The target is a hemerythrin domain-containing protein from a Vulcanimicrobiota bacterium, and the sequence shown may be just one domain of it.

Target sequence: MDILSVLKEEHRTVAGMLDEVQQCEPEDARIDELASTIESELTAHAALEERLFYPELRDRADEVDERVDVFEAYTEHELVKHLLALLKSGRKRDELFKAELLVLGESVKHHVREEESTIFSMARELLDEDELDELGEKWQRAKQRLVSRASSNGRRSGTRNRTVTTRGSRSKAGSRKKTARKR

The binder is a 66-residue minibinder that meets the target with two helices.

Starting design: MRRERIFRRIYRIAYYFYILYEAFKKHIDNHGDGGGDDDDLKLAYKLLMPFLKITFRMMKKLIAEK

Backbone model:
């Protein structure tokens, strides 16, 4: 599946979640999980676009307008990231929270419309079919890696299993030695 | 045409800020002065900073394009 088809699917999924959360009443218990999922998905999506997709367009772009279009896409990501941070602040779900959700949803929908028109047209001009397919494969591998890490962290709940801290490890004997050495 | 797109984007971001500002006023009115004015100022600053930062970046781009 080429990168453009992959991006369309991710855009559709996120737009559906944004529509759902905007219809929730402020006291709806589902909001926390929906907002967390939206934040995780948008953060990963934006990061992968900035790492894998936009550089390919920017580096091939000969026209000033093309480079500007890529710059604008990065700038729209900054707005979305900031709105997500506001929503994560844990404040009361009053009129301000609802306005933040409204603006987030409108910002993402606008970004998606511009990307699927202007950016996708640029991608088809600058990349051939094999290059688009290769990017799609790179994207899906990178996305799977991110999802695996996020699932592992969430499922191992807090810091208990931070694979990271298997207490039975013998290499942690060096840890005890390190502590003694620090002294 | 590119200038028009950048201008429309600045207008849209200003409109988003206006929506958030009106909701912020309602937030302050509903919570009165009991919360502490420093926390309200910090929240107002958080709402303002991304708008100013992005608007300034777009203005720099308009100037550079000319």
């Amino acid at each position: 599946m080429d990168i453009l088809s992959v991006l369309k699917e991710e855009h559709r999924t996120v737009a559906g979640m944004l529509d759902e959360v905007q219809q929730c009443e402020p006291e709806d218990a589902r909001i926390d999980e929906l907002a967390s999922t939206i934040e995780s998905e948008l953060t990963a999506h934006a990061a992968l676009e900035e790492r894998l997709f936009y550089p390919e367009l920017r580096d091939r772009a000969d026209e000033v307008d093309e480079r500007v279009d890529v710059f604008e896409a990065y700038t729209e990501h900054e707005l979305v990231k900031h709105l997500l941070a506001l929503l994560k602040s844990g404040r009361k779900r009053d009129e301000l929270f609802k306005a933040e959700l409204l603006v987030l949803g409108e910002s993402v929908k606008h970004h998606v419309r511009e990307e699927e028109s202007t950016i996708f047209s640029m991608a088809r001009e600058l990349l051939d079919e094999d290059e688009l397919d290769e990017l799609g494969e790179k994207w899906q591998r990178a996305k799977q890696r991110l999802v695996s890490r996020a699932s592992s962290n969430g499922r191992r709940s807090g810091t208990r299993n931070r694979t990271v801290t298997t207490r039975g490890s013998r290499s942690k004997a060096g840890s005890r030695k390190k502590t003694a050495r620090k002294r | 045409m590119r200038r028009e797109r950048i201008f429309r984007r600045i207008y849209r971001i200003a409109y988003y800020f206006y929506i958030l500002y009106e909701a912020f006023k309602k937030h302050i009115d509903n919570h009165g002065d009991g919360g502490g004015d420093d926390d309200d100022l910090k929240l107002a600053y958080k709402l303002l900073m991304p708008f100013l930062k992005i608007t300034f970046r777009m203005m720099k781009k308009l100037i550079a394009e000319k």

The site is mostly helical. Target residues L79, L83, L86, L96, A99 and V103 form a hydrophobic patch, with H82 alongside and an acidic stretch, including D65, D69, E72 and E76, toward one end.

Every structure and effect described here comes from computational prediction, not measurement. Each candidate is compared with the parent, the best design up to that point. Substitutions are always in the binder.

## Candidate 1

R12->L + Y16->L + L20->N alters the middle of helix 1. In the parent, R12 forms a salt bridge with target E76 and a hydrogen bond with H110. Y16 lies against target L79, V103, E106 and S107, and L20 against A99, E100 and V103.

The candidate underperforms in silico and has no reliable pose. Losing a charge pair or putting a polar amide on a hydrophobic surface could each be costly, but the effects cannot be separated.

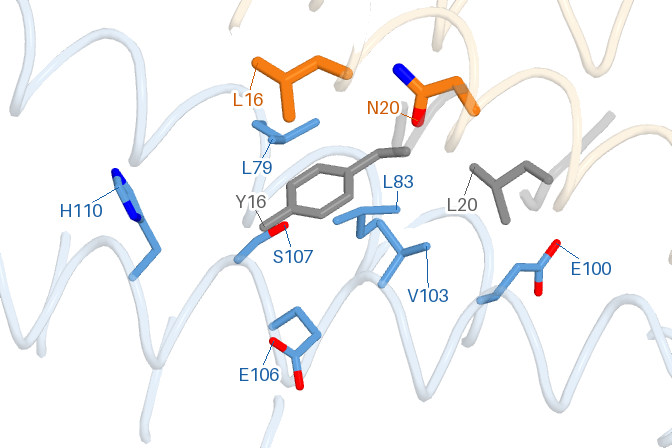
Y16->L and L20->N overlaid on the parent's pose near target L79, E100, V103 and S107, with old side chains gray, new ones orange and target residues blue. Only one of the repeated predictions is pictured each time, with dashes for its possible hydrogen bonds; the text counts only contacts that most of the models share.

## Candidate 2

Next comes R2->E + R9->Y + Y16->F. R2 pairs with target D65 and touches V68, while R9 runs along target E72, T75 and E76, hydrogen bonding to the E72 backbone. Y16 contacts the surface around target V103.

This design is predicted to bind more weakly, and its placement is uncertain. Removing two positive charges and adding a negative one plausibly suits the acidic stretch poorly, though Y16->F may contribute.

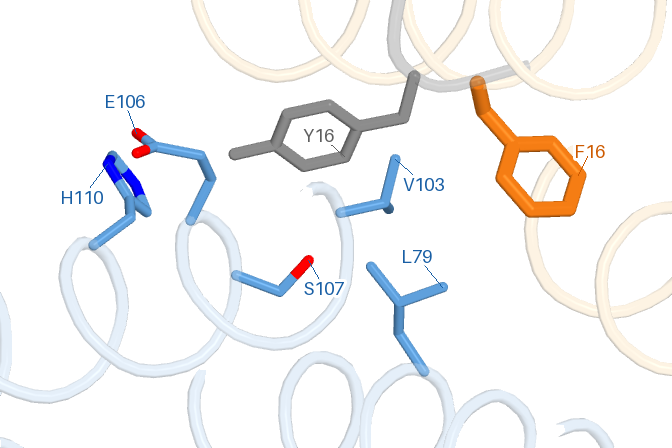
Y16->F overlaid on the parent's pose, with target L79, V103, E106, S107 and H110.

## Candidate 3

R5->L replaces a helix 1 arginine that forms salt bridges with target D69 and E72.

The substitution is computed to be unfavorable. No dependable pose emerges, but leucine cannot pair with carboxylates, so the lost salt bridges are the likely cause.

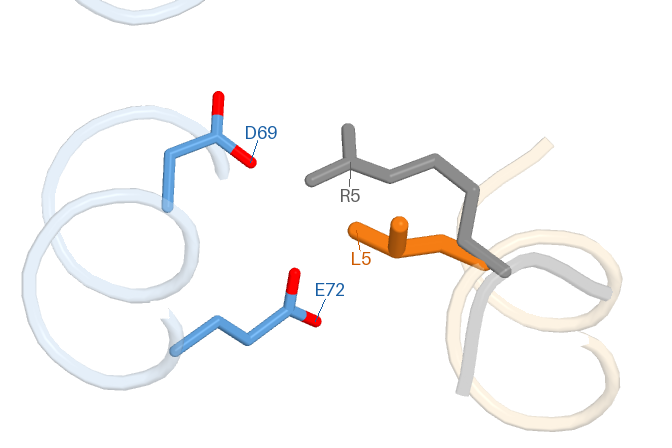
R5->L overlaid on the parent's pose, with target D69 and E72.

## Candidate 4

A23->S + L43->P changes one residue in each helix. Both touch target L96, and L43 also reaches R91.

A weaker binder is expected, with no trustworthy pose. Proline lacks the backbone NH that a helix uses for hydrogen bonding, and serine brings a hydroxyl toward a leucine. Either could be responsible.

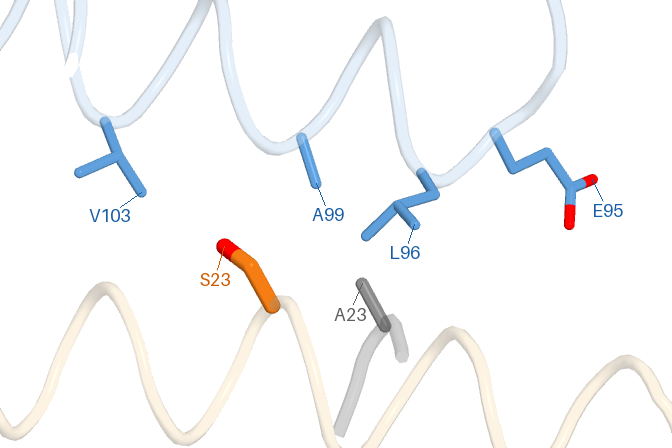
A23->S beside target E95, L96, A99 and V103.

## Candidate 5

In R2->I + I6->Y + P50->N, R2 is the partner of target D65, I6 only grazes target E72, and P50, in helix 2, rests on target H82.

The combination underperforms in silico. Its pose is unresolved, so the contacts cannot tell us which substitution matters.

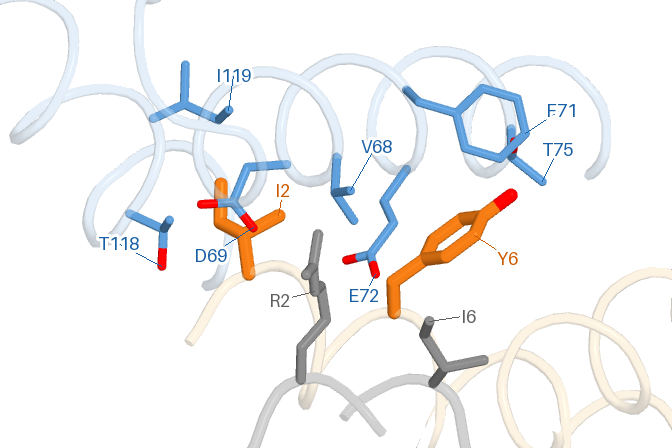
R2->I and I6->Y overlaid on the parent's pose, near target V68, D69, F71, E72 and T75.

## Candidate 6

R57->Q neutralizes a helix 2 residue that leans on target F71 and forms a salt bridge with E78.

Predicted binding is essentially unchanged, and the parent stays. This salt bridge may contribute little, although the candidate's uncertain pose limits that inference.

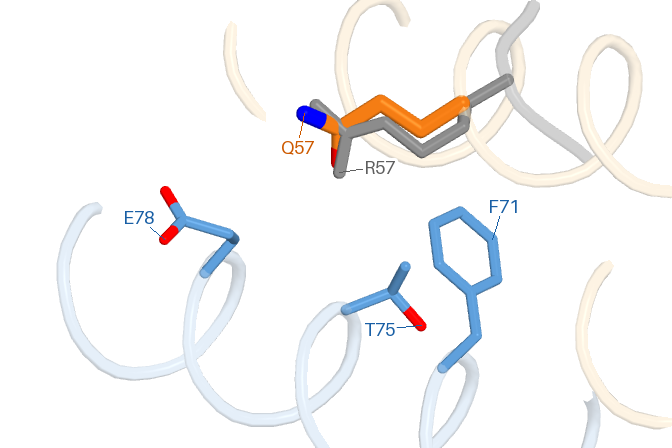
R57->Q with target F71, T75 and E78.

## Candidate 7

A23->V + L43->I puts beta-branched side chains at two positions that contact target L96.

The pair is computed to be unfavorable, and no clear pose is found. Branching next to the backbone may crowd a close approach to the target, but neither substitution is tested alone.

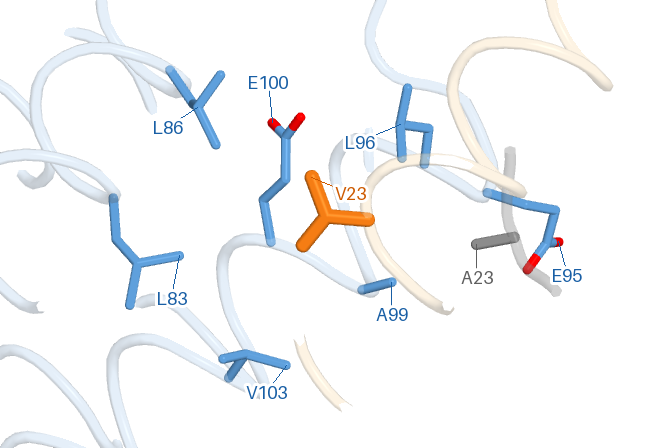
A23->V overlaid on the parent's pose, near target E95, L96, A99 and V103.

## Candidate 8

R5->K + I19->L + H27->N spans helix 1. R5 pairs with target D69 and E72, I19 touches target V103, and H27 hydrogen bonds to target D94 while lying against L96.

The model predicts weaker binding and cannot place the binder with confidence. Lysine keeps the charge and leucine the hydrophobicity, so the cost may lie in side-chain shape or in the loss of the histidine.

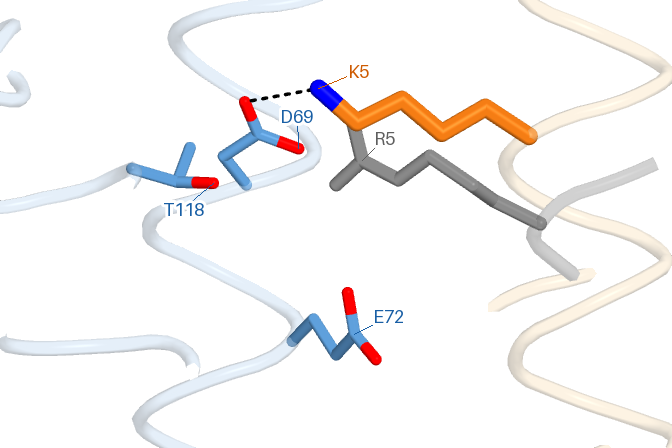
R5->K with target D69, E72 and T118.

## Candidate 9

L47->V shortens a helix 2 side chain that contacts target L86 and L96.

The candidate outperforms the parent in silico by a wide margin and replaces it. V47 keeps both contacts and gains a backbone hydrogen bond to target H82. Binder F51 now also meets H82, while binder I54 loses target T75. The smaller side chain probably lets helix 2 settle more snugly against the target.

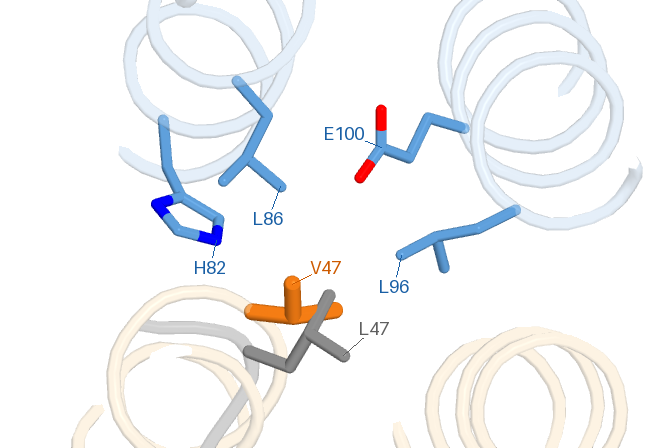
L47->V with target H82, L86, L96 and E100.

## Candidate 10

F17->M + A23->G changes helix 1. F17 has no persistent target contact, and A23 sits against target L96.

This design is expected to be a stronger binder, and both substitutions carry forward. M17 makes no steady contact either, and G23 only brushes target E95, L96 and A99. Binder I19 gains target A99, while Y16 loses target L79 and V47 loses target L96.

Glycine may allow a closer approach, which would fit the setbacks with serine and valine here. However, every variant at position 23 comes with another substitution.

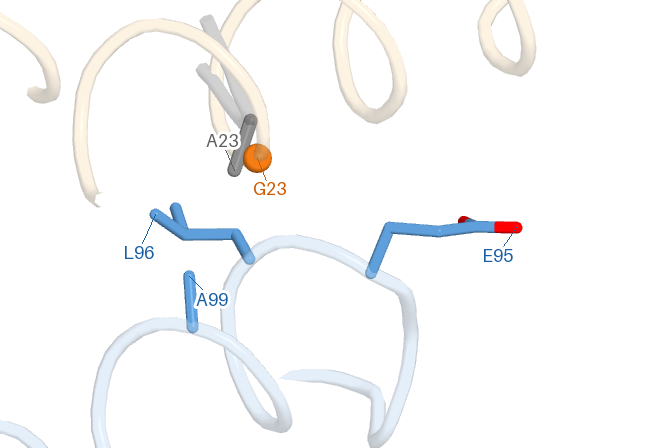
A23->G with target E95, L96 and A99.

## Candidate 11

Consider R2->L + I54->M. In this parent, R2 is only in light contact with target V64 and D65, and I54 lies on target T75 and L79.

Binding is predicted to be tighter, so this becomes the parent. L2 skims target V68, and M54 keeps the contacts of isoleucine. Binder V47 regains target L96, and binder R9 trades salt bridges with target E72 and E76 for a hydrogen bond to T75. Flexible methionine may fit this surface better, but the contacts do not single out a cause.

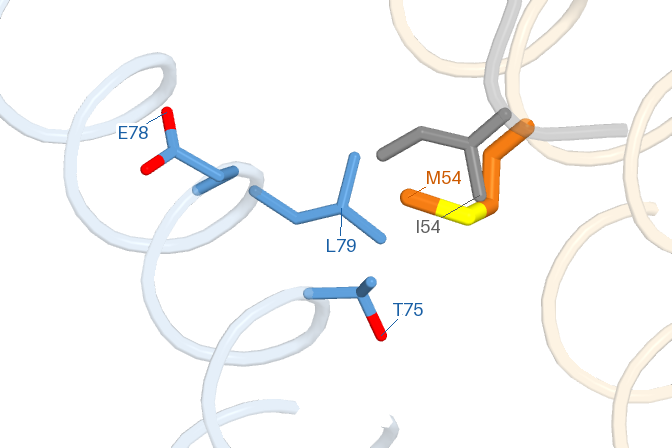
I54->M with target T75, E78 and L79.

## Candidate 12

R9->K + F24->I + M59->K involves both helices. R9 touches target E72 and hydrogen bonds to T75, F24 contacts target L96, and M59 has no steady partner on the target.

The set is computed to be favorable and is retained. K9 keeps the bond to T75, adding one to the E72 backbone and a salt bridge with E76. I24 still covers L96, K59 makes no lasting contact, and binder V47 loses L96 again. The polar contacts of K9 are a plausible source of the gain, though its companions may help.

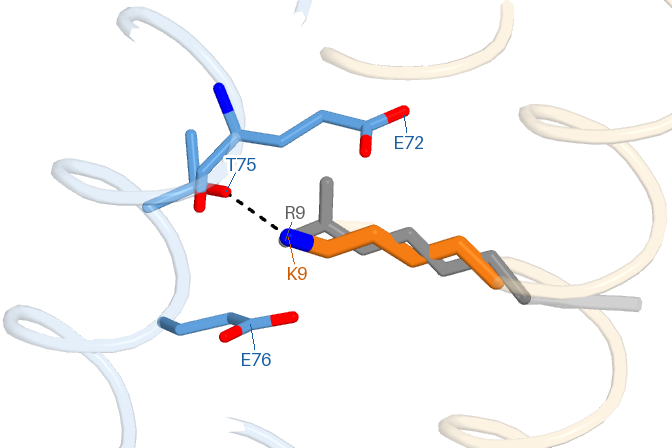
R9->K with target E72, T75 and E76.

## Candidate 13

Y16->Q exchanges an aromatic ring for an amide where the binder meets target V103, E106 and S107.

The candidate outperforms in silico and becomes the parent. Q16 stays on V103 and hydrogen bonds to S107. Binder R5 gains target D65 and V68, and binder E65 reaches target V64. Meanwhile, K9 loses its backbone bond to target E72, and R12 its salt bridge with target E76.

Glutamine seems to suit this partly polar spot. Leucine and phenylalanine, tried earlier in combinations, cannot offer the same hydrogen bond.

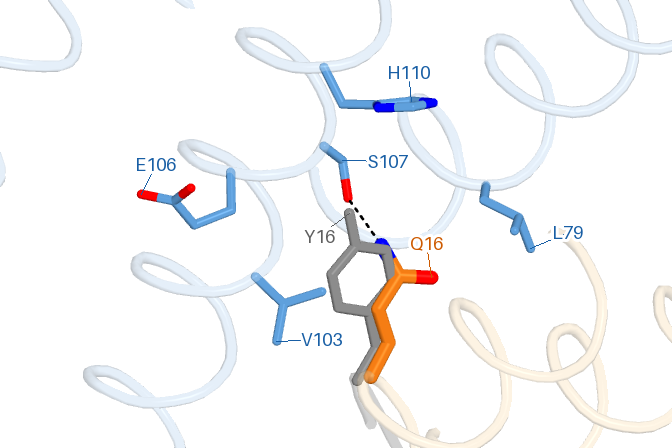
Y16->Q with target L79, V103, E106, S107 and H110.

## Candidate 14

A44->T + F51->M changes helix 2. A44 has no stable target contact, whereas F51 nestles among target L79, H82, L83 and V103.

A much weaker binder is expected, and no reliable pose remains. Losing the ring from this hydrophobic patch is the likelier cause, although threonine could also disturb the helix.

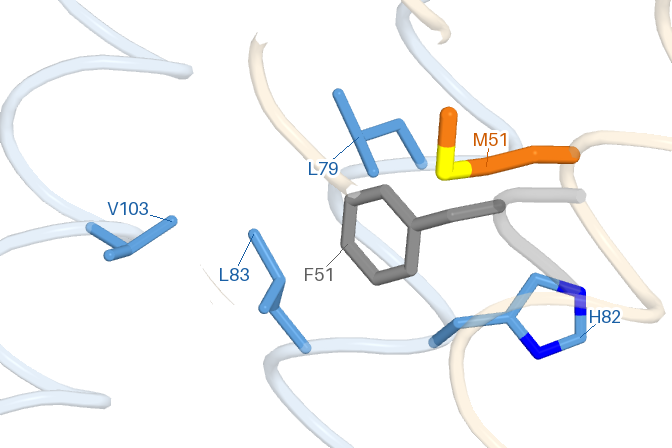
F51->M, from the candidate with A44->T, among target L79, H82, L83 and V103.

## Candidate 15

D40->E + F51->M pairs the same replacement of F51, which contacts target L79, H82, L83 and V103, with a change at a position lacking steady target contact.

This design is predicted to bind far more weakly. E40 finds no lasting partner, and M51 keeps L79 and H82 but loses L83 and V103. Binder R5 loses target D65 and V68, and K9 exchanges its bond to target T75 for salt bridges with E72 and E114. F51->M is never tested alone, but two large setbacks sharing it suggest that methionine cannot fill the ring's space.

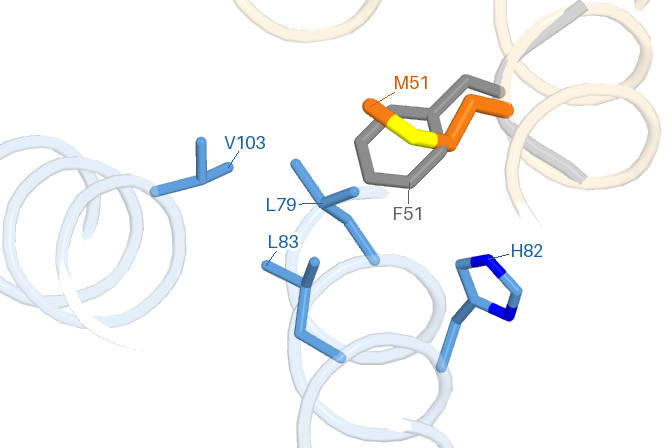
F51->M, from the candidate with D40->E, among target L79, H82, L83 and V103.

## Candidate 16

K26->R swaps one positive side chain for another where helix 1 touches target E95.

The substitution is computed to be about neutral, and the parent keeps its lysine. R26 makes the same contact, so either side chain seems adequate.

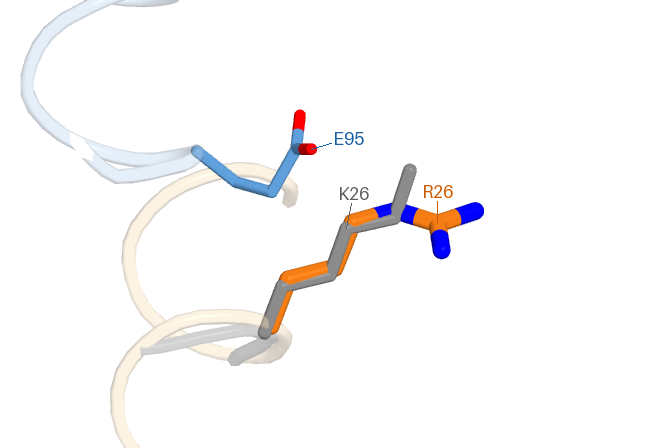
K26->R with target E95.

## What this target wants

The best design overall is candidate 13, predicted to bind far more tightly than the start, with a confidently modelled interface. It carries R2->L + R9->K + Y16->Q + F17->M + A23->G + F24->I + L47->V + I54->M + M59->K.

Final design: MLRERIFRKIYRIAYQMYILYEGIKKHIDNHGDGGGDDDDLKLAYKVLMPFLKMTFRMKKKLIAEK

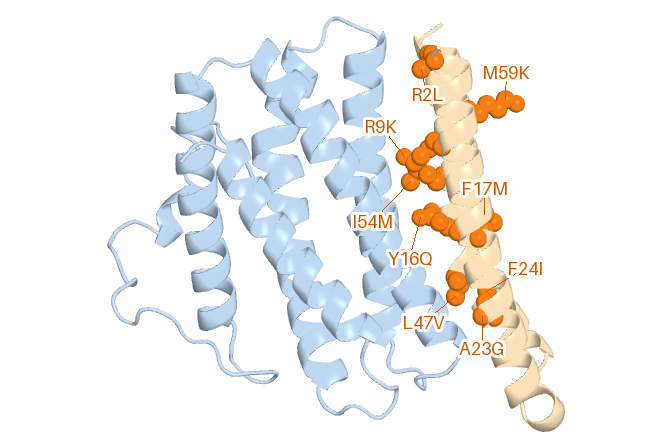
The final complex, with the target pale blue, the binder pale orange and side chains that differ from the start as orange spheres.

The predictions favor a closely fitted hydrophobic center. Binder F51 supplies an aromatic ring against target L79, H82, L83 and V103, and valine suits position 47 better than leucine. Around them, binder I19 and L20 cover target A99 and V103, I24 and L43 cover target L96, and M54 lies on target L79. More tentatively, position 23 prefers minimal bulk.

At the polar margins, the predictions favor arginine at binder position 5 and lysine at 9, facing the acidic stretch, and glutamine at 16 to hydrogen bond with target S107. Binder R12 and H27 keep hydrogen bonds to target H110 and D94. Positions 26 and 57 appear more tolerant.

The changes to avoid, on these predictions, are removing the charge at binder position 5, replacing the ring at 51 with methionine and, less certainly, adding bulk at 23 or proline at 43.